User: The target is an anti-anti-sigma factor from Azoarcus, possibly just one domain of it. Its sequence is: MSHPADTDQPDAEDRLRVALTGDVDIYAAETLKAQLLDQLLRTRVLELDLAEVSLIDTAGMQILVLLKRTAEREGRELRLSQHSATAAEAIQFLGLGPFFGDPLPIQPQWT

The starting binder is a nanobody: QVQLVESGGGSVQAGGSLRLSCAASGYTYTSGLFGWFRQAPGKEREGVAALYGVDGKTYYADSVKGRFTVSLDNAKNTVYLQMNSLKPEDTALYYCAATSRIFTDPNINPPMDYWGQGTQVTVSA

Predicted structure:
């Protein structure tokens, strides 16, 4: 029987990549806060893949802001990546690009 | 490498109970969504129950609600499915599944990243 703990890559402790699917909004806020904070505190770098985010409202954005501030306070890193058009637009609209510090994708080239 | 191993299947008469176990390695149940699925011969695989490990929030198919209970034992890194009041219609191959993906409104049948090999449950009339 293999013993995965002996051969696992350290990404579970150094870097974790998590895909977020659906609407990041007031209705999902408590679940998102609980899940994302738990994952943030398990790793040095948490990368959130936003490719399948269909909507971000103000409450959802506040969760992402909370994550970023918590990462900085705890000496960890939050990275956002693969932004859907909707996610990129929400961040740009609120002027939060510099706050998160992640490159937004080259202007969405949706055809 | 994530591995999920189911156990606890078997044969039982209608009205009986069984408890399925799903032991994980290479994966911490507190950081993801876990589900039990089943597939009867000739039918599509369907979701039965799901649980988020971090807050214990659970979801059940209407056909099993009130009869089945999903739970997590963090110390053993094991998810359970307690199945009570079993019916012949519950006969199926039962699978444990997991994903680290976060669904803001998970349904009972979300796409999963990791699957066990399955354990057979047979309920005779």
């Amino acid at each position: 029987m293999s013993h995965p703990a002996d051969t696992d890559q350290p990404d579970a402790e150094d870097r974790l990549r998590v895909a977020l699917t659906g609407d990041v909004d007031i209705y999902a806020a408590e679940t998102l806060k609980a899940q994302l904070l738990d994952q943030l505190l398990r790793t040095r770098v948490l990368e959130l893949d936003l490719a399948e985010v269909s909507l971000i409202d103000t409450a959802g954005m506040q969760i992402l802001v909370l994550l970023k501030r918590t990462a900085e306070r705890e000496g960890r890193e939050l990275r956002l990546s693969q932004h859907s058009a909707t996610a990129a637009e929400a961040i740009q609209f609120l002027g939060l690009g510099p706050f998160f510090g992640d490159p937004l994708p080259i202007q969405p080239q949706w055809t | 490498q994530v591995q999920l191993v189911e156990s606890g299947g078997g044969s039982v008469q209608a009205g009986g109970s069984l408890r399925l176990s799903c032991a994980a390695s290479g994966y911490t149940y507190t950081s993801g969504l876990f589900g039990w699925f089943r597939q009867a011969p000739g039918k599509e695989r369907e979701g039965v129950a799901a649980l988020y490990g971090v807050d214990g929030k659970t979801y059940y198919a209407d056909s099993v609600k009130g009869r089945f209970t999903v739970s997590l034992d963090n110390a053993k890194n094991t998810v359970y499915l307690q199945m009570n009041s079993l019916k012949p219609e519950d006969t199926a191959l039962y699978y444990c599944a997991a994903t680290s993906r976060i669904f803001t409104d998970p349904n009972i049948n979300p796409p999963m990243d990791y699957w066990g090999q399955g354990t057979q449950v047979t309920v005779s009339a």

Where is the site?

Expert: It spans the target's strand from L16 to L20, the loop from T21 to D23, and helical residues A28, T31, L32, A34, Q35, L36, D38, Q39 and R42. Numbering is sequential along each chain, with no antibody scheme. Every structure and binding effect here is computed rather than measured.

User: Are the binder mutations Y52T and F103Q tolerated together without loss of affinity?

Expert: No, predicted affinity falls sharply. In the starting design, Y52 in CDR2 rests against target Q35, and F103 in CDR3 against target T21. With both rings replaced by polar groups, no reliable pose emerges.

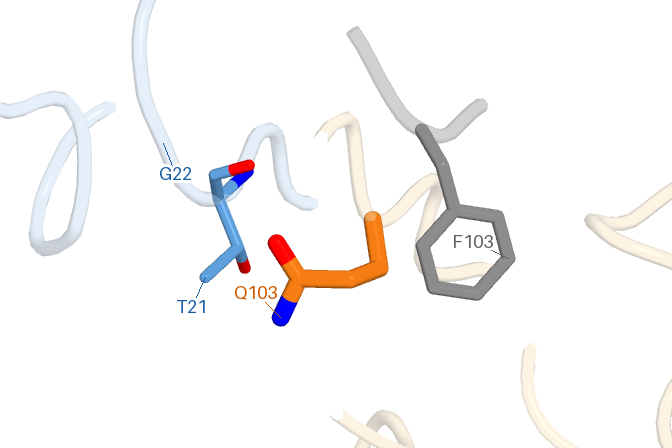
F103Q near target T21 and G22, with the old side chain gray, the new one orange and target residues blue. Here and below, any dashes link polar atoms that lie close in one sampled model; the text goes by what most predictions agree on, which may be fewer bonds.

User: Is S31T, V54G, T104V and P106R an upgrade?

Expert: No, a large predicted downgrade, with no dependable pose. Originally, binder V54 lies against target A34, Q35 and D38, while binder T104 hydrogen-bonds to the target loop's backbone. Glycine removes a side chain and valine lacks threonine's hydroxyl, but neither change is isolated.

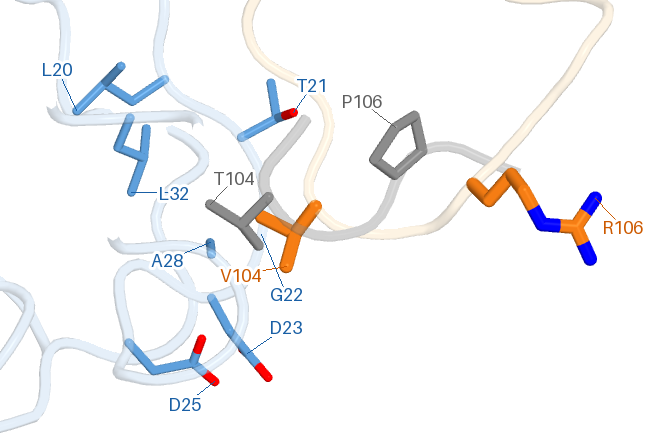
T104V and P106R, with target T21, D23, A28 and L32.

User: Evaluate the effect of F103Y with T104G on affinity.

Expert: No discernible predicted effect, so the start remains the running best. Binder Y103 still meets target T21. Binder G104 keeps the backbone bond to T21 but gives up target D23, A28 and L32. The pose shifts, and new links may compensate: a salt bridge from binder K57 to target E30, and a backbone bond from binder D105 to target D23, despite their like charges.

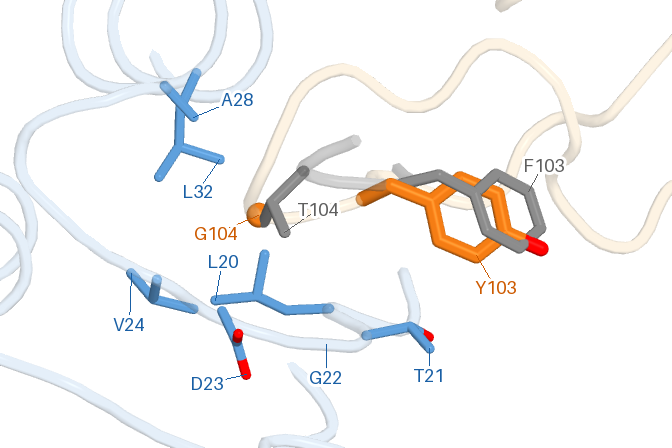
T104G and F103Y, with target T21, D23, A28 and L32.

User: Is the G26R, V54I, D55E, K57S variant a poorer binder than the running best?

Expert: Yes, it is predicted to be much poorer, and its placement is uncertain. Binder V54 sits on the target helix and D55 grazes it, so lengthening both may crowd that surface.

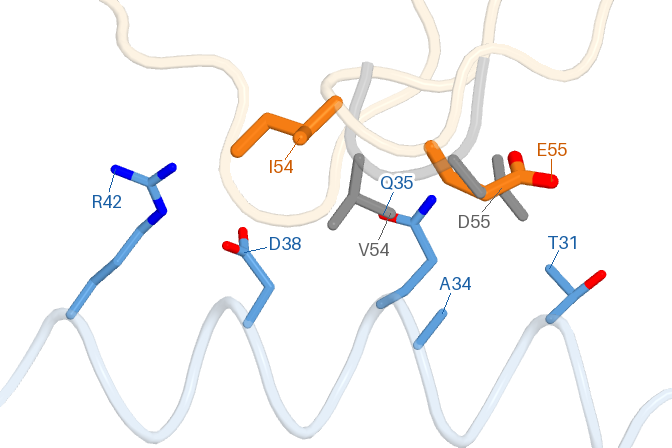
V54I and D55E laid onto the earlier design's pose, with target T31, A34, Q35 and D38.

User: Quick sanity check on T28Q, S31D, I102K and T104S: gain, loss, or wash?

Expert: A heavy predicted loss, without a credible pose. Binder I102 normally nestles among target V18, L20, Q35 and L36. Putting lysine's charge in that largely greasy groove is a plausible cause, though the other mutations may contribute.

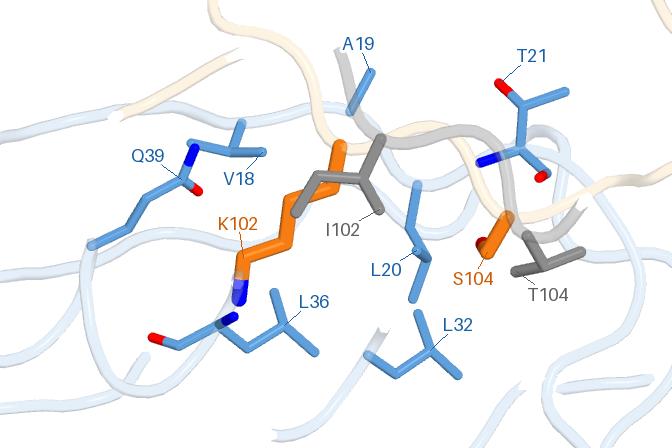
I102K and T104S laid onto the earlier design's pose, with target V18, L20, T21 and L36.

User: Is Y52R with F103M tolerated?

Expert: No, modelled affinity drops, and the pose is unresolved. Flexible chains replace the rings that meet target Q35 and T21, perhaps fitting less snugly.

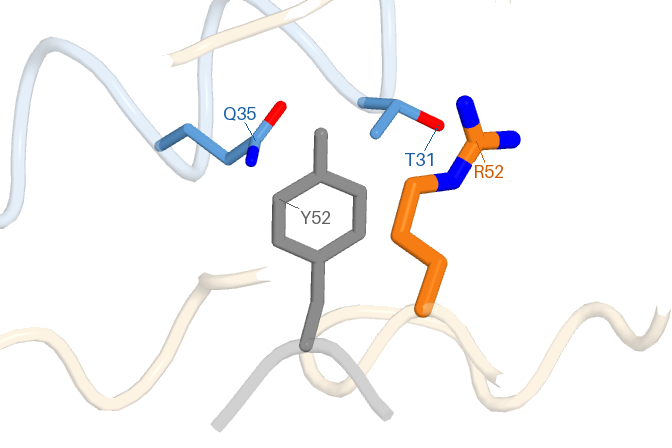
Y52R, with target T31 and Q35.

User: Is Y52W with I102V an upgrade?

Expert: No, a steep predicted downgrade, with no trustworthy pose. Tryptophan adds bulk beside target Q35, while valine offers less to fill the groove by target V18 and L36. Either could be responsible.

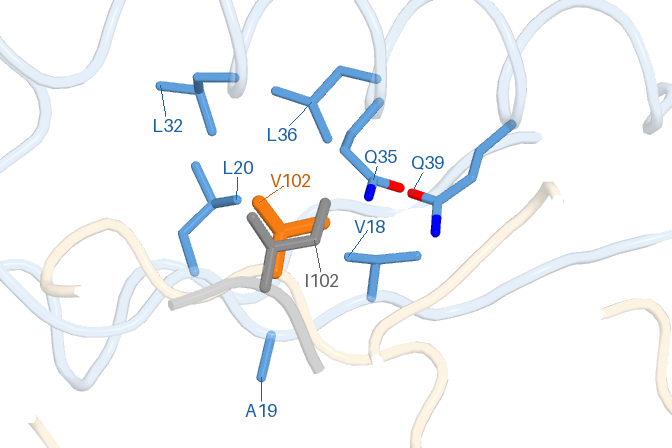
I102V, with target V18, L20, Q35 and L36.

User: Evaluate the effect of S100V with R101N.

Expert: Predicted affinity increases greatly, making this design the running best. In CDR3, S100 only brushes target V18 and Q39, whereas V100 leans on target L16 and makes backbone hydrogen bonds to Q35 and Q39. Binder N101 keeps arginine's contact with target A19 and adds a bond to its backbone. The pose shifts, bringing binder I102 against target L32. A closer fit along the strand probably helps, but the credit is shared.

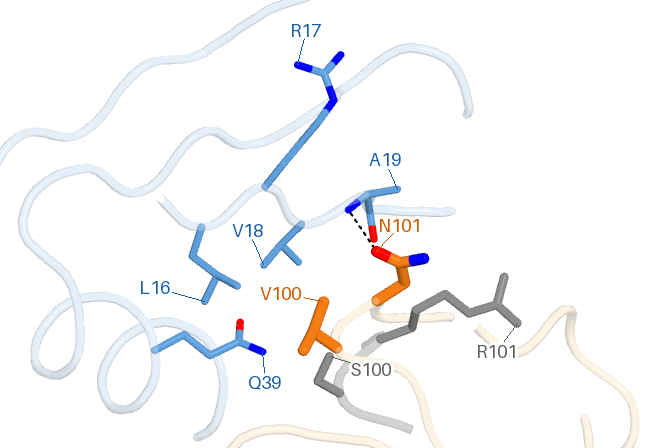
S100V and R101N, with target L16, V18, A19 and Q39.

User: Is the S31I, D55I variant poorer than the running best?

Expert: Yes, far poorer in the prediction, with no settled pose. Binder S31 has a backbone bond to target Q39, and binder D55 hydrogen-bonds to target T31. Bulky, nonpolar isoleucines may suit these polar spots badly.

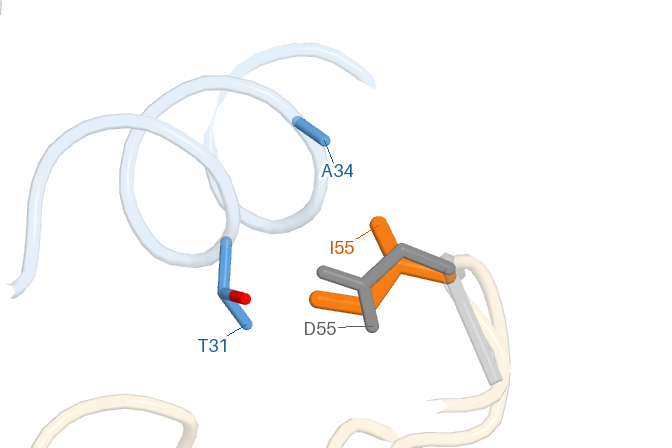
D55I laid onto the earlier design's pose, with target T31 and A34.

User: I102F with F103N: gain, loss, or wash?

Expert: A predicted loss. Binder F102 keeps the backbone bonds to target A19 and T21, but lies on target T31 and L32, abandoning V18, L20, Q35 and L36. The ring seems too large for isoleucine's groove. Binder N103 still touches target T21.

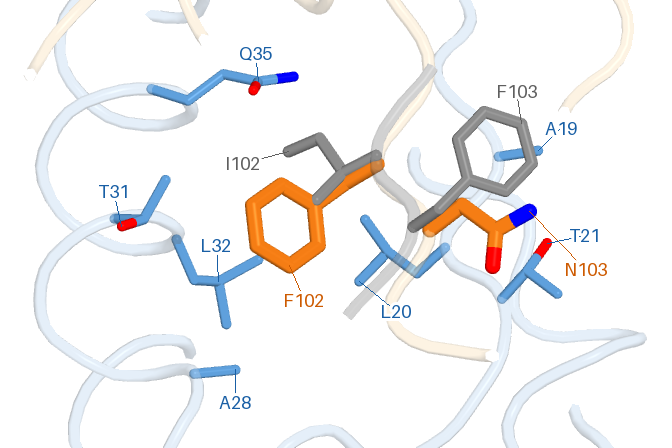
I102F and F103N, with target L20, T21, T31 and L32.

User: Is G32D with V100K tolerated?

Expert: No, much of the predicted affinity is lost. Binder D32 merely skims target Q35, as glycine does. Binder K100 touches target L16 and V18 but loses the backbone bond to Q35, and binder S31 loses its bond to target Q39. Charge beside the hydrophobic strand residues may be costly.

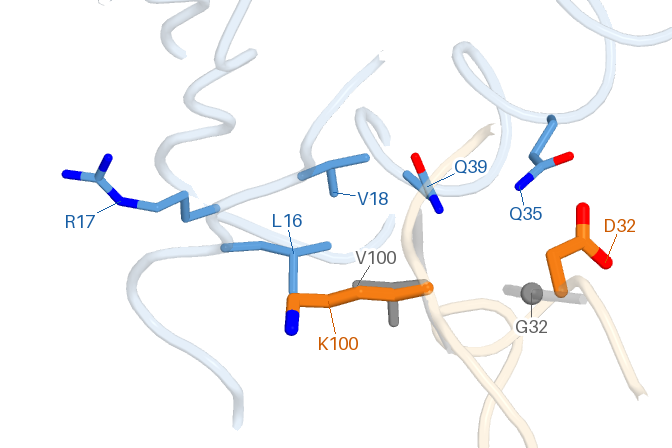
V100K and G32D, with target L16, V18, Q35 and Q39.

User: Is T28R, T30Y, I102G and T104I an upgrade?

Expert: No, a major predicted downgrade, with no convincing pose. Glycine at binder 102 would empty the groove. The mutations also remove the hydroxyls of binder T30, which bonds to target D38 and R42, and binder T104, which bonds to the target loop.

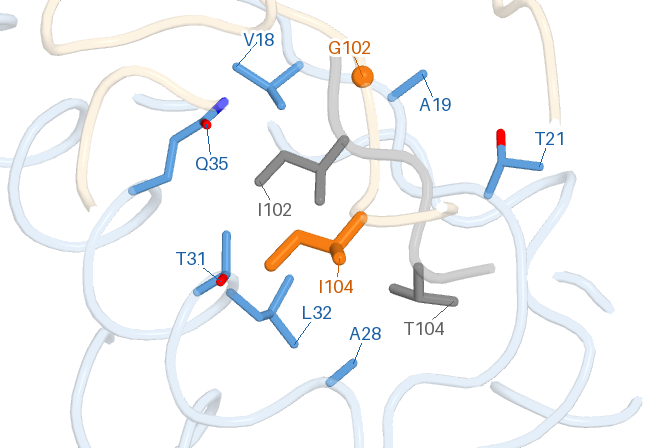
I102G and T104I laid onto the earlier design's pose, with target V18, T21, A28 and L32.

User: Evaluate the effect of Y27I, Y29P and G32S.

Expert: Computed affinity increases, and this becomes the running best. In CDR1, positions 27 and 29 make no lasting target contact before or after, and 32 still only grazes target Q35. Binder S31 gains a backbone bond to Q35. The contacts explain little, though proline might steady the loop.

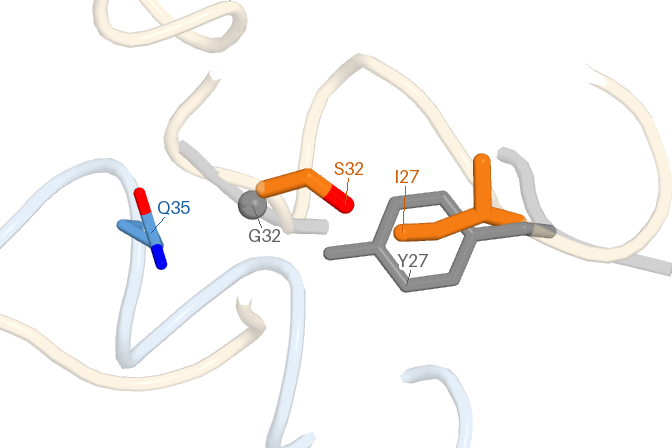
G32S and Y27I, with target Q35.

User: Is the S31E, G53S, D55S variant poorer than the running best?

Expert: No, it is predicted to be equivalent, and is not carried forward. Binder S53 gains a hydrogen bond to target Q35, and binder S55 trades target T31 for a backbone bond to Q35. However, binder E31 loses serine's bonds to target Q35, D38 and Q39 as the pose shifts. These effects may cancel.

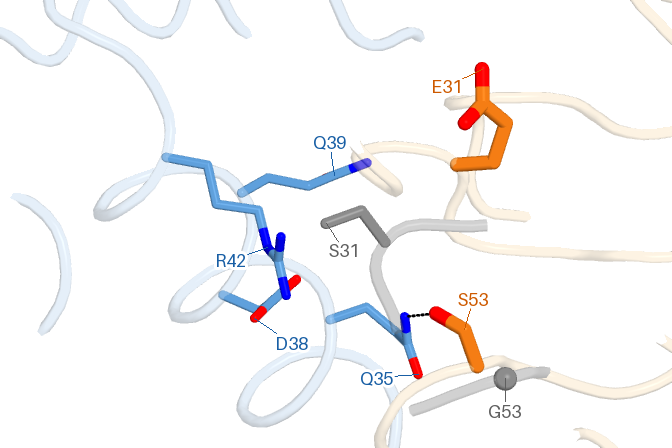
S31E and G53S, with target Q35, D38, Q39 and R42.

User: I27Y, S32G, V54G and I102V: gain, loss, or wash?

Expert: A predicted loss. Binder V102 keeps its backbone bonds and still meets target L20 and Q35, but no longer V18, L32 or L36. Binder G54 bonds to target Q35 through the backbone yet loses valine's fit against the helix. Reduced nonpolar contact is a likely cause, though the CDR1 reversions may also matter.

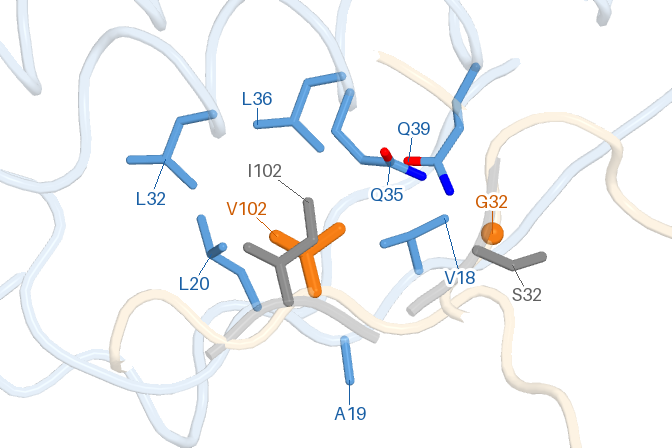
I102V and S32G, with target V18, L20, L32, Q35 and L36.

User: Are F34Y, G53S, D55S and D105G tolerated?

Expert: Yes, and predicted affinity even improves, so this becomes the running best. Binder S53 and S55 again bond to target Q35. Binder P29 now touches target R42, and binder T30 swaps its side-chain bonds to target D38 and R42 for contacts with L16 and Q39. Binder positions 34 and 105 make no sustained contact before or after. The same serines gave no net gain alongside S31E, so keeping binder S31 may matter, or F34Y and D105G may help indirectly.

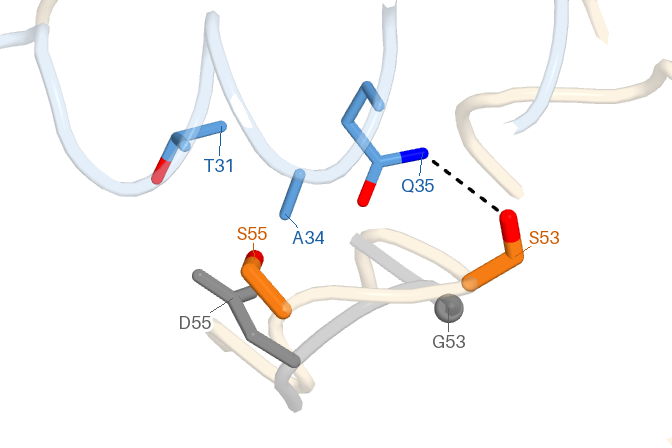
D55S and G53S, with target T31, A34 and Q35.

User: Is I27Y, V54G and T104G an upgrade?

Expert: No, a large predicted downgrade. Binder G54 and G104 keep backbone bonds to target Q35 and T21, but lose their side-chain contacts with the helix and loop. Binder S53 also loses its bond to Q35. T104G appeared in a neutral design earlier, so its cost may depend on the pose and accompanying mutations.

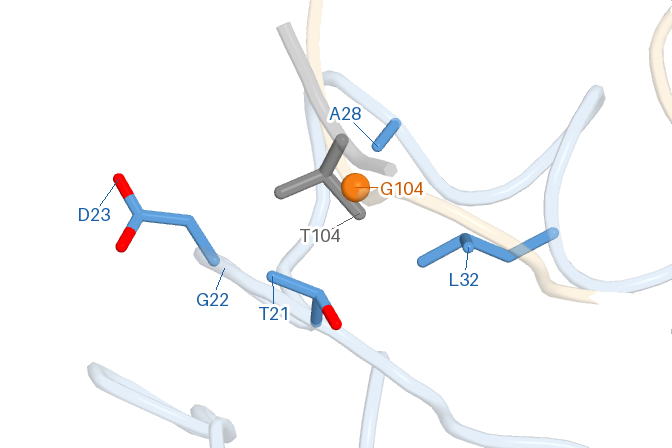
T104G, with target T21, D23, A28 and L32.

User: Which design is best overall?

Expert: The one carrying Y27I, Y29P, G32S, F34Y, G53S, D55S, S100V, R101N and D105G. It is predicted to bind far better than the start, with a confidently modelled interface: QVQLVESGGGSVQAGGSLRLSCAASGITPTSSLYGWFRQAPGKEREGVAALYSVSGKTYYADSVKGRFTVSLDNAKNTVYLQMNSLKPEDTALYYCAATVNIFTGPNINPPMDYWGQGTQVTVSA

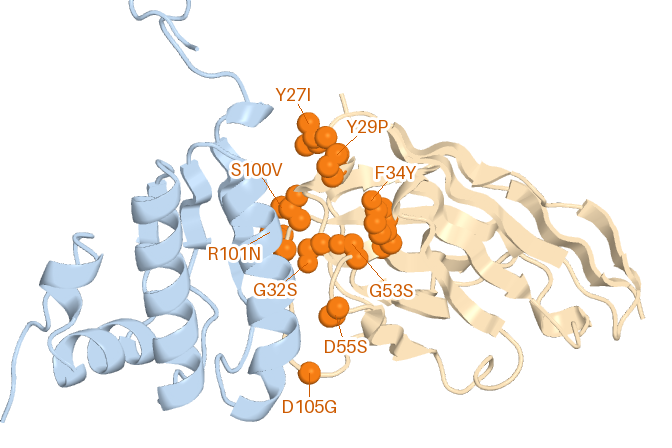
The whole final complex, with the target pale blue, the binder pale orange and side chains that differ from the start as orange spheres.

User: What does this target want from a binder?

Expert: The predictions favor a CDR3 whose backbone pairs with target A19 and T21. Along it, they favor nonpolar V100 against target L16 and V18, neutral N101 bonding to target A19, I102 filling the groove between strand and helix, and T104 bonding to the target loop. Binder 103 rests on target T21, with phenylalanine or possibly tyrosine.

On the helix, they favor small polar residues around target Q35, namely binder S32, S53 and S55, flanked by Y52 and a compact V54. Binder P29 and T30 cover target R42.

They disfavor designs that put charge at binder 100 or 102, resize I102, replace Y52 or strip V54 to glycine. All these mutations come in combinations, so each individual preference remains an inference.